The target is an EthD domain-containing protein from Elsinoe australis.

Target sequence: MSDGKFSIQVLYPASAAPTFNMDYYINVHVKKATDAFKDAGILSCIVSQLDPSSGYCVSTMMIFESKEAVEKNMSGPVAEELRNDVPNFSSEEPISLAGGVVSML

Starting antibody Fv, numbered sequentially along each chain: VH: QVQLVQSGAEVKKPGASVKVSCKASGFTFIISFLHWVRQAPGQRLEWMGWIQELLDILIYDAKFQGRVTITRDTSASTAYMELSSLRSEDTAVYYCARDRGFPIYFHVWGQGTLVTVSS VL: DIVMTQSPDSLAVSLGERATINCKSSQSLGKKKKKKGPGAWYQQKPGQPPKLLIYWANKRASGVPDRFSGSGSGTDFTLTISSLQAEDVAVYYCKQSNWYTTFGGGTKVEIK

All structures and effects described here come from a prediction model and may not match real binding.

The first variant carries VL W99R in CDR-L3, where the tryptophan has no stable contact with the target. The mutation is predicted to be neutral. The arginine reaches target Pro77, apparently to little effect, and the starting design remains the running best.

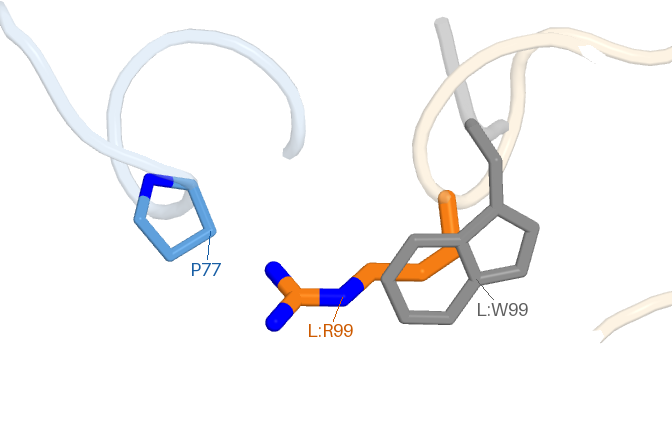
VL W99R near target Pro77, with the old side chain gray, the new one orange and target residues blue. Throughout, dashed lines are the polar contacts of just the one model drawn; the text goes by what most predictions agree on, which may be fewer bonds.

VH I30V and L54F come together. VH Ile30 in CDR-H1 rests on target Ile95, while VH Leu54 in CDR-H2 only grazes target Lys67. The pair is predicted to be tolerated, without gain, and is not kept. The valine still covers target Ile95 and the phenylalanine meets target Ala98, so nonpolar contact with this strand seems preserved.

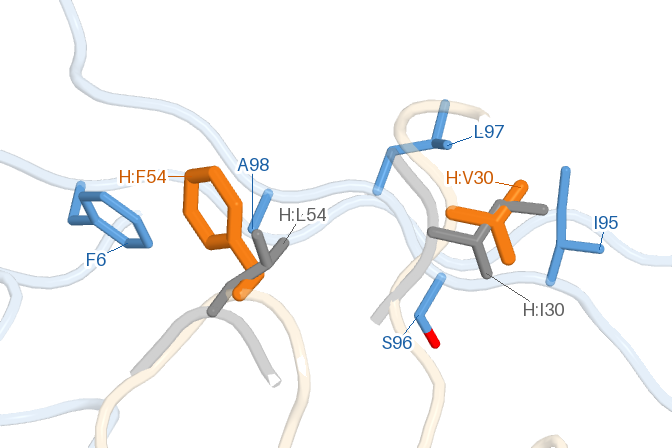
VH I30V and L54F with target Phe6, Ile95 and Ala98.

VH I30E and P103M replace the isoleucine on target Ile95 and a CDR-H3 proline lying against target Asn84 and Pro87. Predicted affinity falls. The model cannot place this variant reliably. A charge beside a hydrophobic residue or a loosened loop could each be responsible.

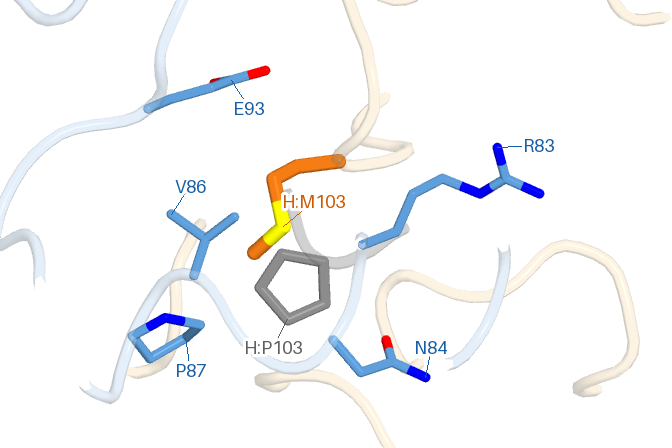
VH P103M with target Asn84, Pro87 and Glu93.

VH I57V shortens a CDR-H2 side chain touching target Glu71, Met74 and Ser75, and VH H107R replaces a CDR-H3 histidine hydrogen-bonded to target Glu93. The combination is predicted to be advantageous and becomes the running best. The valine keeps the same neighbors, the arginine forms a salt bridge with target Glu93, and VL gains hydrogen bonds to target Asn84. The charge pairing is a plausible cause, though neither mutation is tested alone.

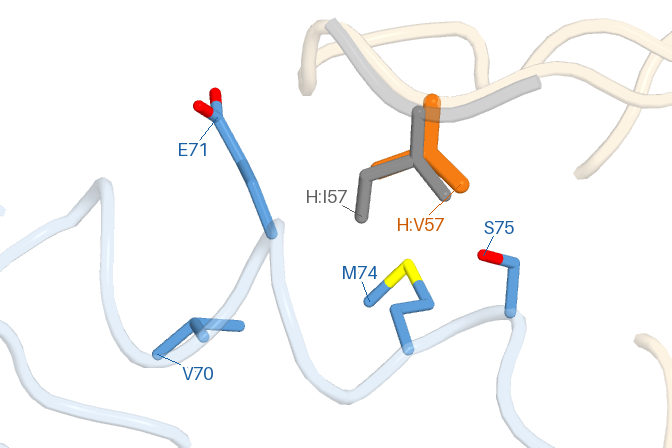
VH I57V with target Glu71, Met74 and Ser75.

Next are VH L55N and F102L. VH Leu55 nestles among target Phe6, Lys67, Glu71 and Met74, and VH Phe102 covers target Arg83, Val86 and Pro94. This variant scores far below the running best, and no dependable binding mode emerges. Making one side chain polar and the other smaller probably weakens hydrophobic packing, but their shares cannot be separated.

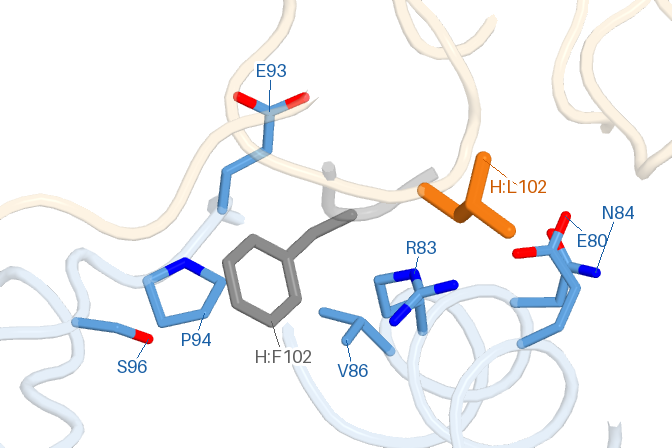
VH F102L with target Arg83, Val86 and Pro94.

VL W99D revisits a tryptophan that, in the running best, spreads over target Met74, Ser75, Gly76, Ala79, Glu80 and Arg83 and makes a backbone hydrogen bond to Glu80. The mutation is predicted to be deleterious. That bond survives, but the broad ring contact goes and the aspartate sits close to target Glu80. Since arginine was tolerated here in the starting design, charge repulsion may matter alongside the lost bulk.

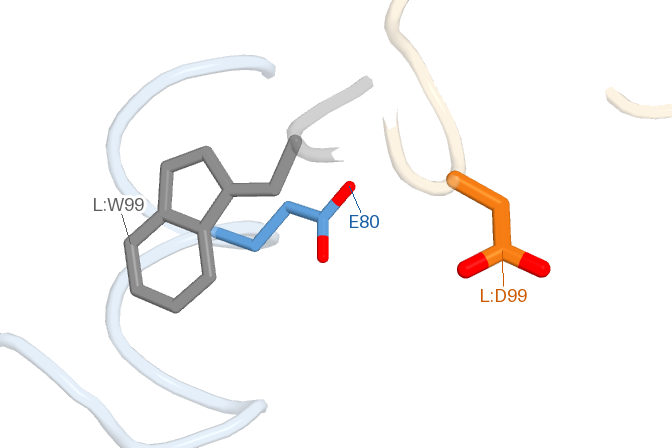
VL W99D beside target Glu80, with the old binder laid onto the new pose.

VH D56Q is paired with VL Y55V. VH Asp56 makes a backbone hydrogen bond to target Glu71 despite their like charges, and the framework residue VL Tyr55 brushes target Glu92. Predicted affinity falls steeply, and the complex is too uncertain to read. Removing a repulsion should help in principle, so either residue may have a role in supporting the loops.

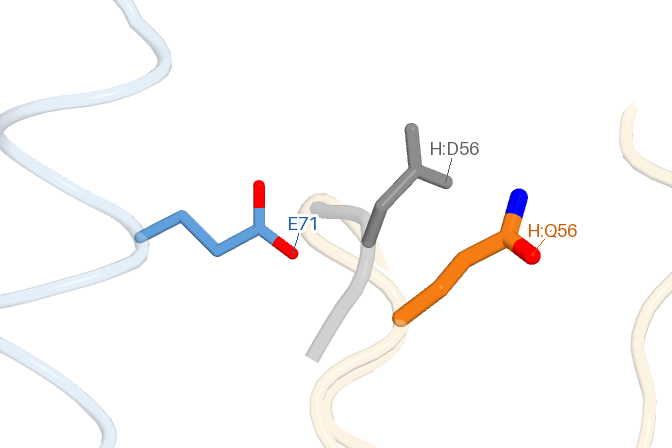
VH D56Q beside target Glu71.

VH Q52E puts a charge on a CDR-H2 residue that touches target Met74. The variant scores above the running best and replaces it. The glutamate keeps that contact, VH Asp56 loses both its bond and its unfavorable closeness to target Glu71, and VH Trp50 and Phe102 pick up target Ser75 and Ser96, respectively. With no new salt bridge at the glutamate, the benefit may come from this resettling.

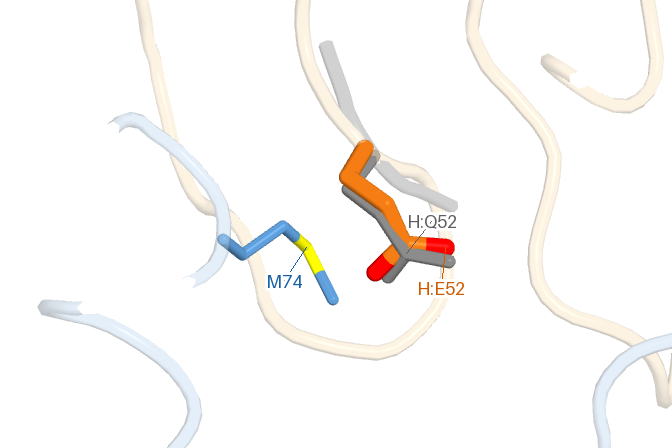
VH Q52E beside target Met74.

VL N98F replaces a CDR-L3 asparagine that hydrogen-bonds to target Glu80. It is predicted to be damaging. The phenylalanine lies against target Asn84 and bonds to it through the backbone, but the link to Glu80 is gone, as is a salt bridge from VH Arg100 to target Glu93. This polar surface seems to prefer a hydrogen-bonding side chain.

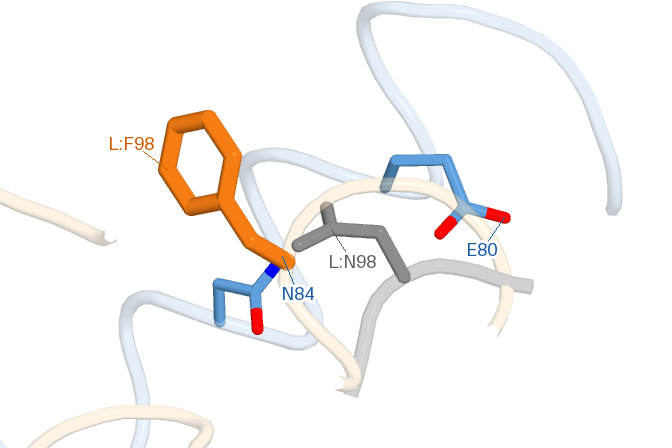
VL N98F with target Glu80 and Asn84.

VH Y105G removes a CDR-H3 ring that only skims target Glu93. The variant scores below the running best. The glycine makes no lasting contact, and VH Phe102 loses target Ser96. The tyrosine may matter mainly for shaping the loop, which glycine would make more flexible.

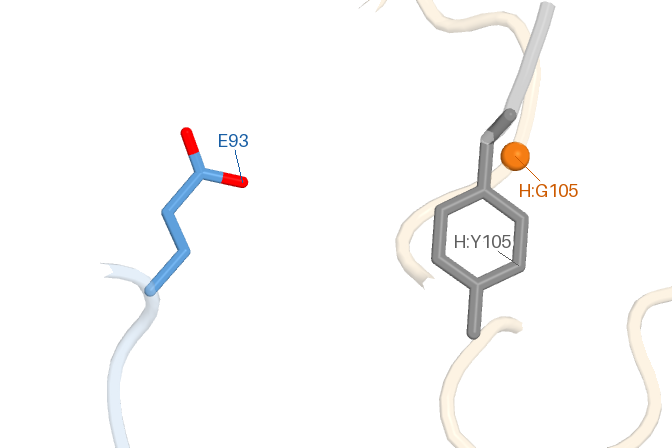
VH Y105G near target Glu93.

VH P103M is now tried alone, with the proline sitting against target Arg83, Asn84 and Pro87. Predicted affinity falls sharply. The methionine leaves these residues for target Glu93. Proline probably supplies both a compact fit and a constrained backbone, and its loss may also have hurt the earlier pairing with VH I30E.

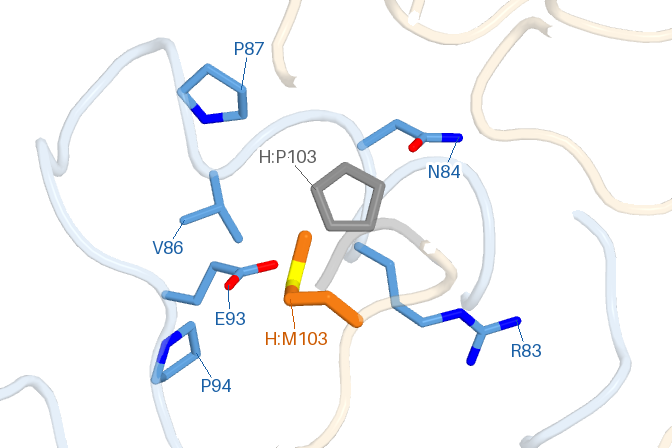
VH P103M with target Arg83, Asn84, Pro87 and Glu93.

VH Y105W enlarges the ring at the edge of target Glu93. This is predicted to be strongly deleterious. The tryptophan gains a hydrogen bond to that glutamate, yet VH Pro103 loses target Asn84 and Pro87, and VH Phe102 loses target Ser96. As glycine also did poorly, the loop appears to need something close to tyrosine's size and shape.

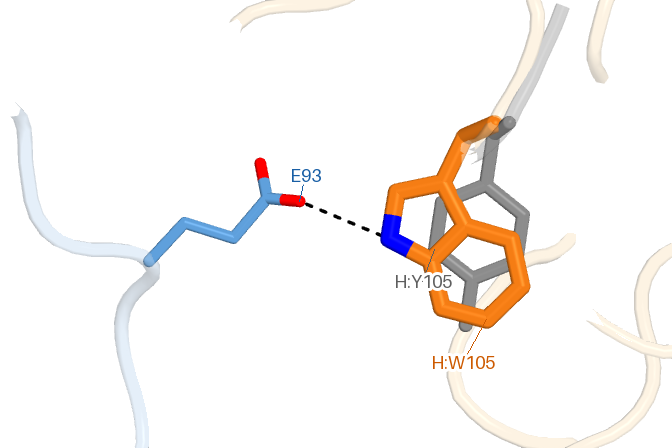
VH Y105W near target Glu93.

VH F102I comes with VL K35G. The phenylalanine contacts target Arg83, Pro94 and Ser96, while the CDR-L1 lysine touches target Glu81 and lies near the like-charged target Lys32. Together they are predicted to be highly damaging. The isoleucine contacts target Arg83, Val86 and Pro94, and the glycine makes no persistent contact. Both aliphatic replacements of VH Phe102 accompany large losses, suggesting that the ring matters, but each has a second mutation that could be to blame.

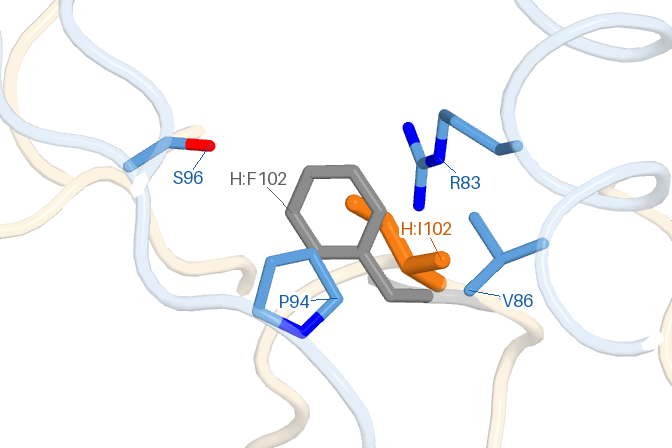
VH F102I with target Arg83, Val86, Pro94 and Ser96.

VL S97R swaps a small CDR-L3 residue, hydrogen-bonded to target Asn84, for a long, charged one. The result scores well below the running best, a large drop. The arginine still bonds to target Asn84, but VH Ile30 and Phe102 lose target Leu97 and Ser96, respectively. The added bulk may shift the whole Fv.

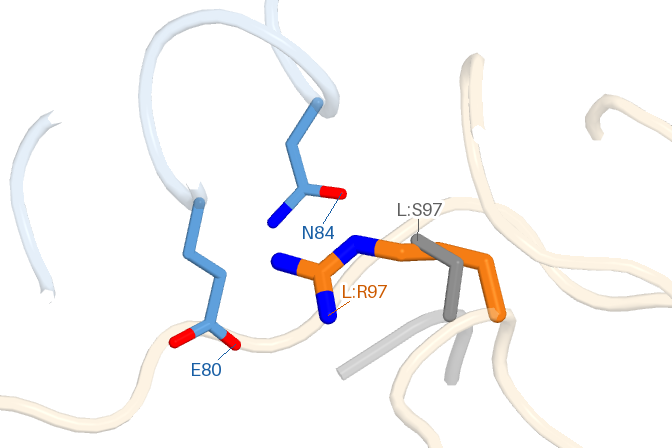
VL S97R with target Glu80 and Asn84.

VH P103M and VL N98F are combined, replacing the proline on target Arg83, Asn84 and Pro87 and the asparagine bonded to target Glu80. Predicted affinity falls, though less than with VH P103M alone. The methionine touches target Arg83, Val86 and Glu93, the phenylalanine makes a backbone bond to target Asn84, and VH Arg100 again loses its salt bridge. The contacts do not clearly explain the milder loss.

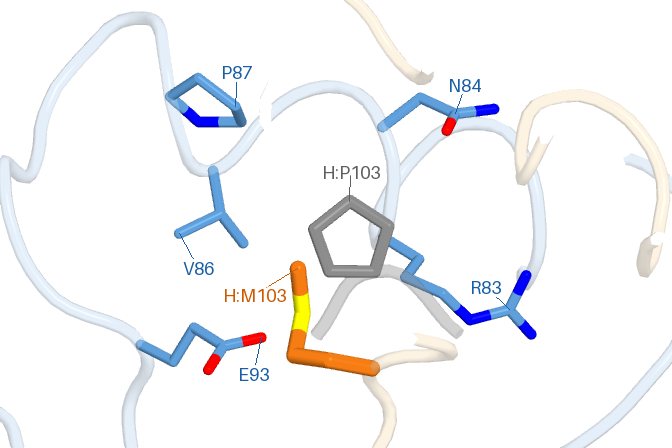
VH P103M with target Arg83, Asn84, Val86, Pro87 and Glu93.

VH I59L moves the branch point of a CDR-H2 side chain resting on target Ser75. The mutation is predicted to be beneficial and is kept. The leucine makes only glancing contact with that serine, so the contacts offer no evident reason for the gain.

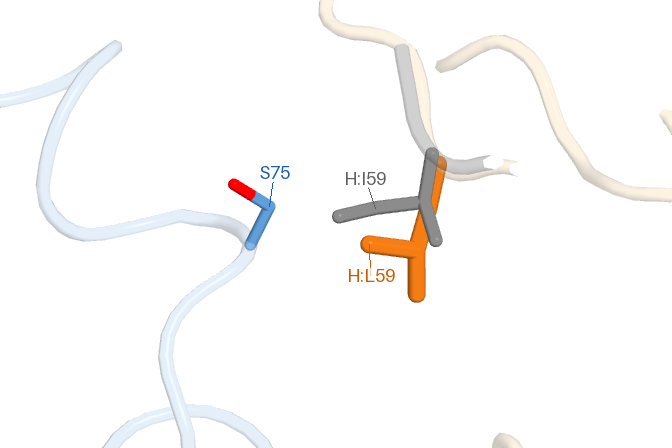
VH I59L near target Ser75.

This variant is the overall best. It carries VH Q52E, I57V, I59L and H107R, scores far above the starting design, and has a confidently predicted interface.

Final sequences: VH: QVQLVQSGAEVKKPGASVKVSCKASGFTFIISFLHWVRQAPGQRLEWMGWIEELLDVLLYDAKFQGRVTITRDTSASTAYMELSSLRSEDTAVYYCARDRGFPIYFRVWGQGTLVTVSS VL: DIVMTQSPDSLAVSLGERATINCKSSQSLGKKKKKKGPGAWYQQKPGQPPKLLIYWANKRASGVPDRFSGSGSGTDFTLTISSLQAEDVAVYYCKQSNWYTTFGGGTKVEIK

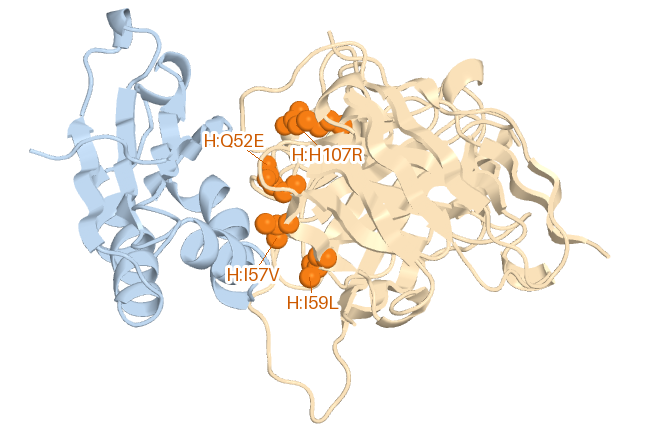
The final complex, with the target pale blue, the binder pale orange and side chains that differ from the start as orange spheres.

The predictions favor a binder that covers the target's hydrophobic patches with nonpolar side chains: VH Ile30 and Ile31 along the target strand from Ile95 to Ala98, and VH Leu55 and Val57 around target Met74. VH Phe102 and Pro103 fit the target surface formed by Arg83, Val86, Pro87 and Pro94, and VL Trp56, never varied, covers the adjoining loop. Target Glu93 is best met by positive charge, from VH Arg100 and Arg107. Target Glu80 and Asn84 suit small hydrogen-bonding partners, VL Asn98 and Ser97, with VL Trp99 alongside.

The predictions disfavor an acid at VL position 99, bulky residues at VL positions 97 and 98, and replacing VH Pro103 or Tyr105. Polar substitutions at VH positions 30 and 55 and loss of the VH Phe102 ring also look risky, although these appear only in paired mutations. A new hydrogen bond is not expected to make up for disturbed CDR-H3 packing.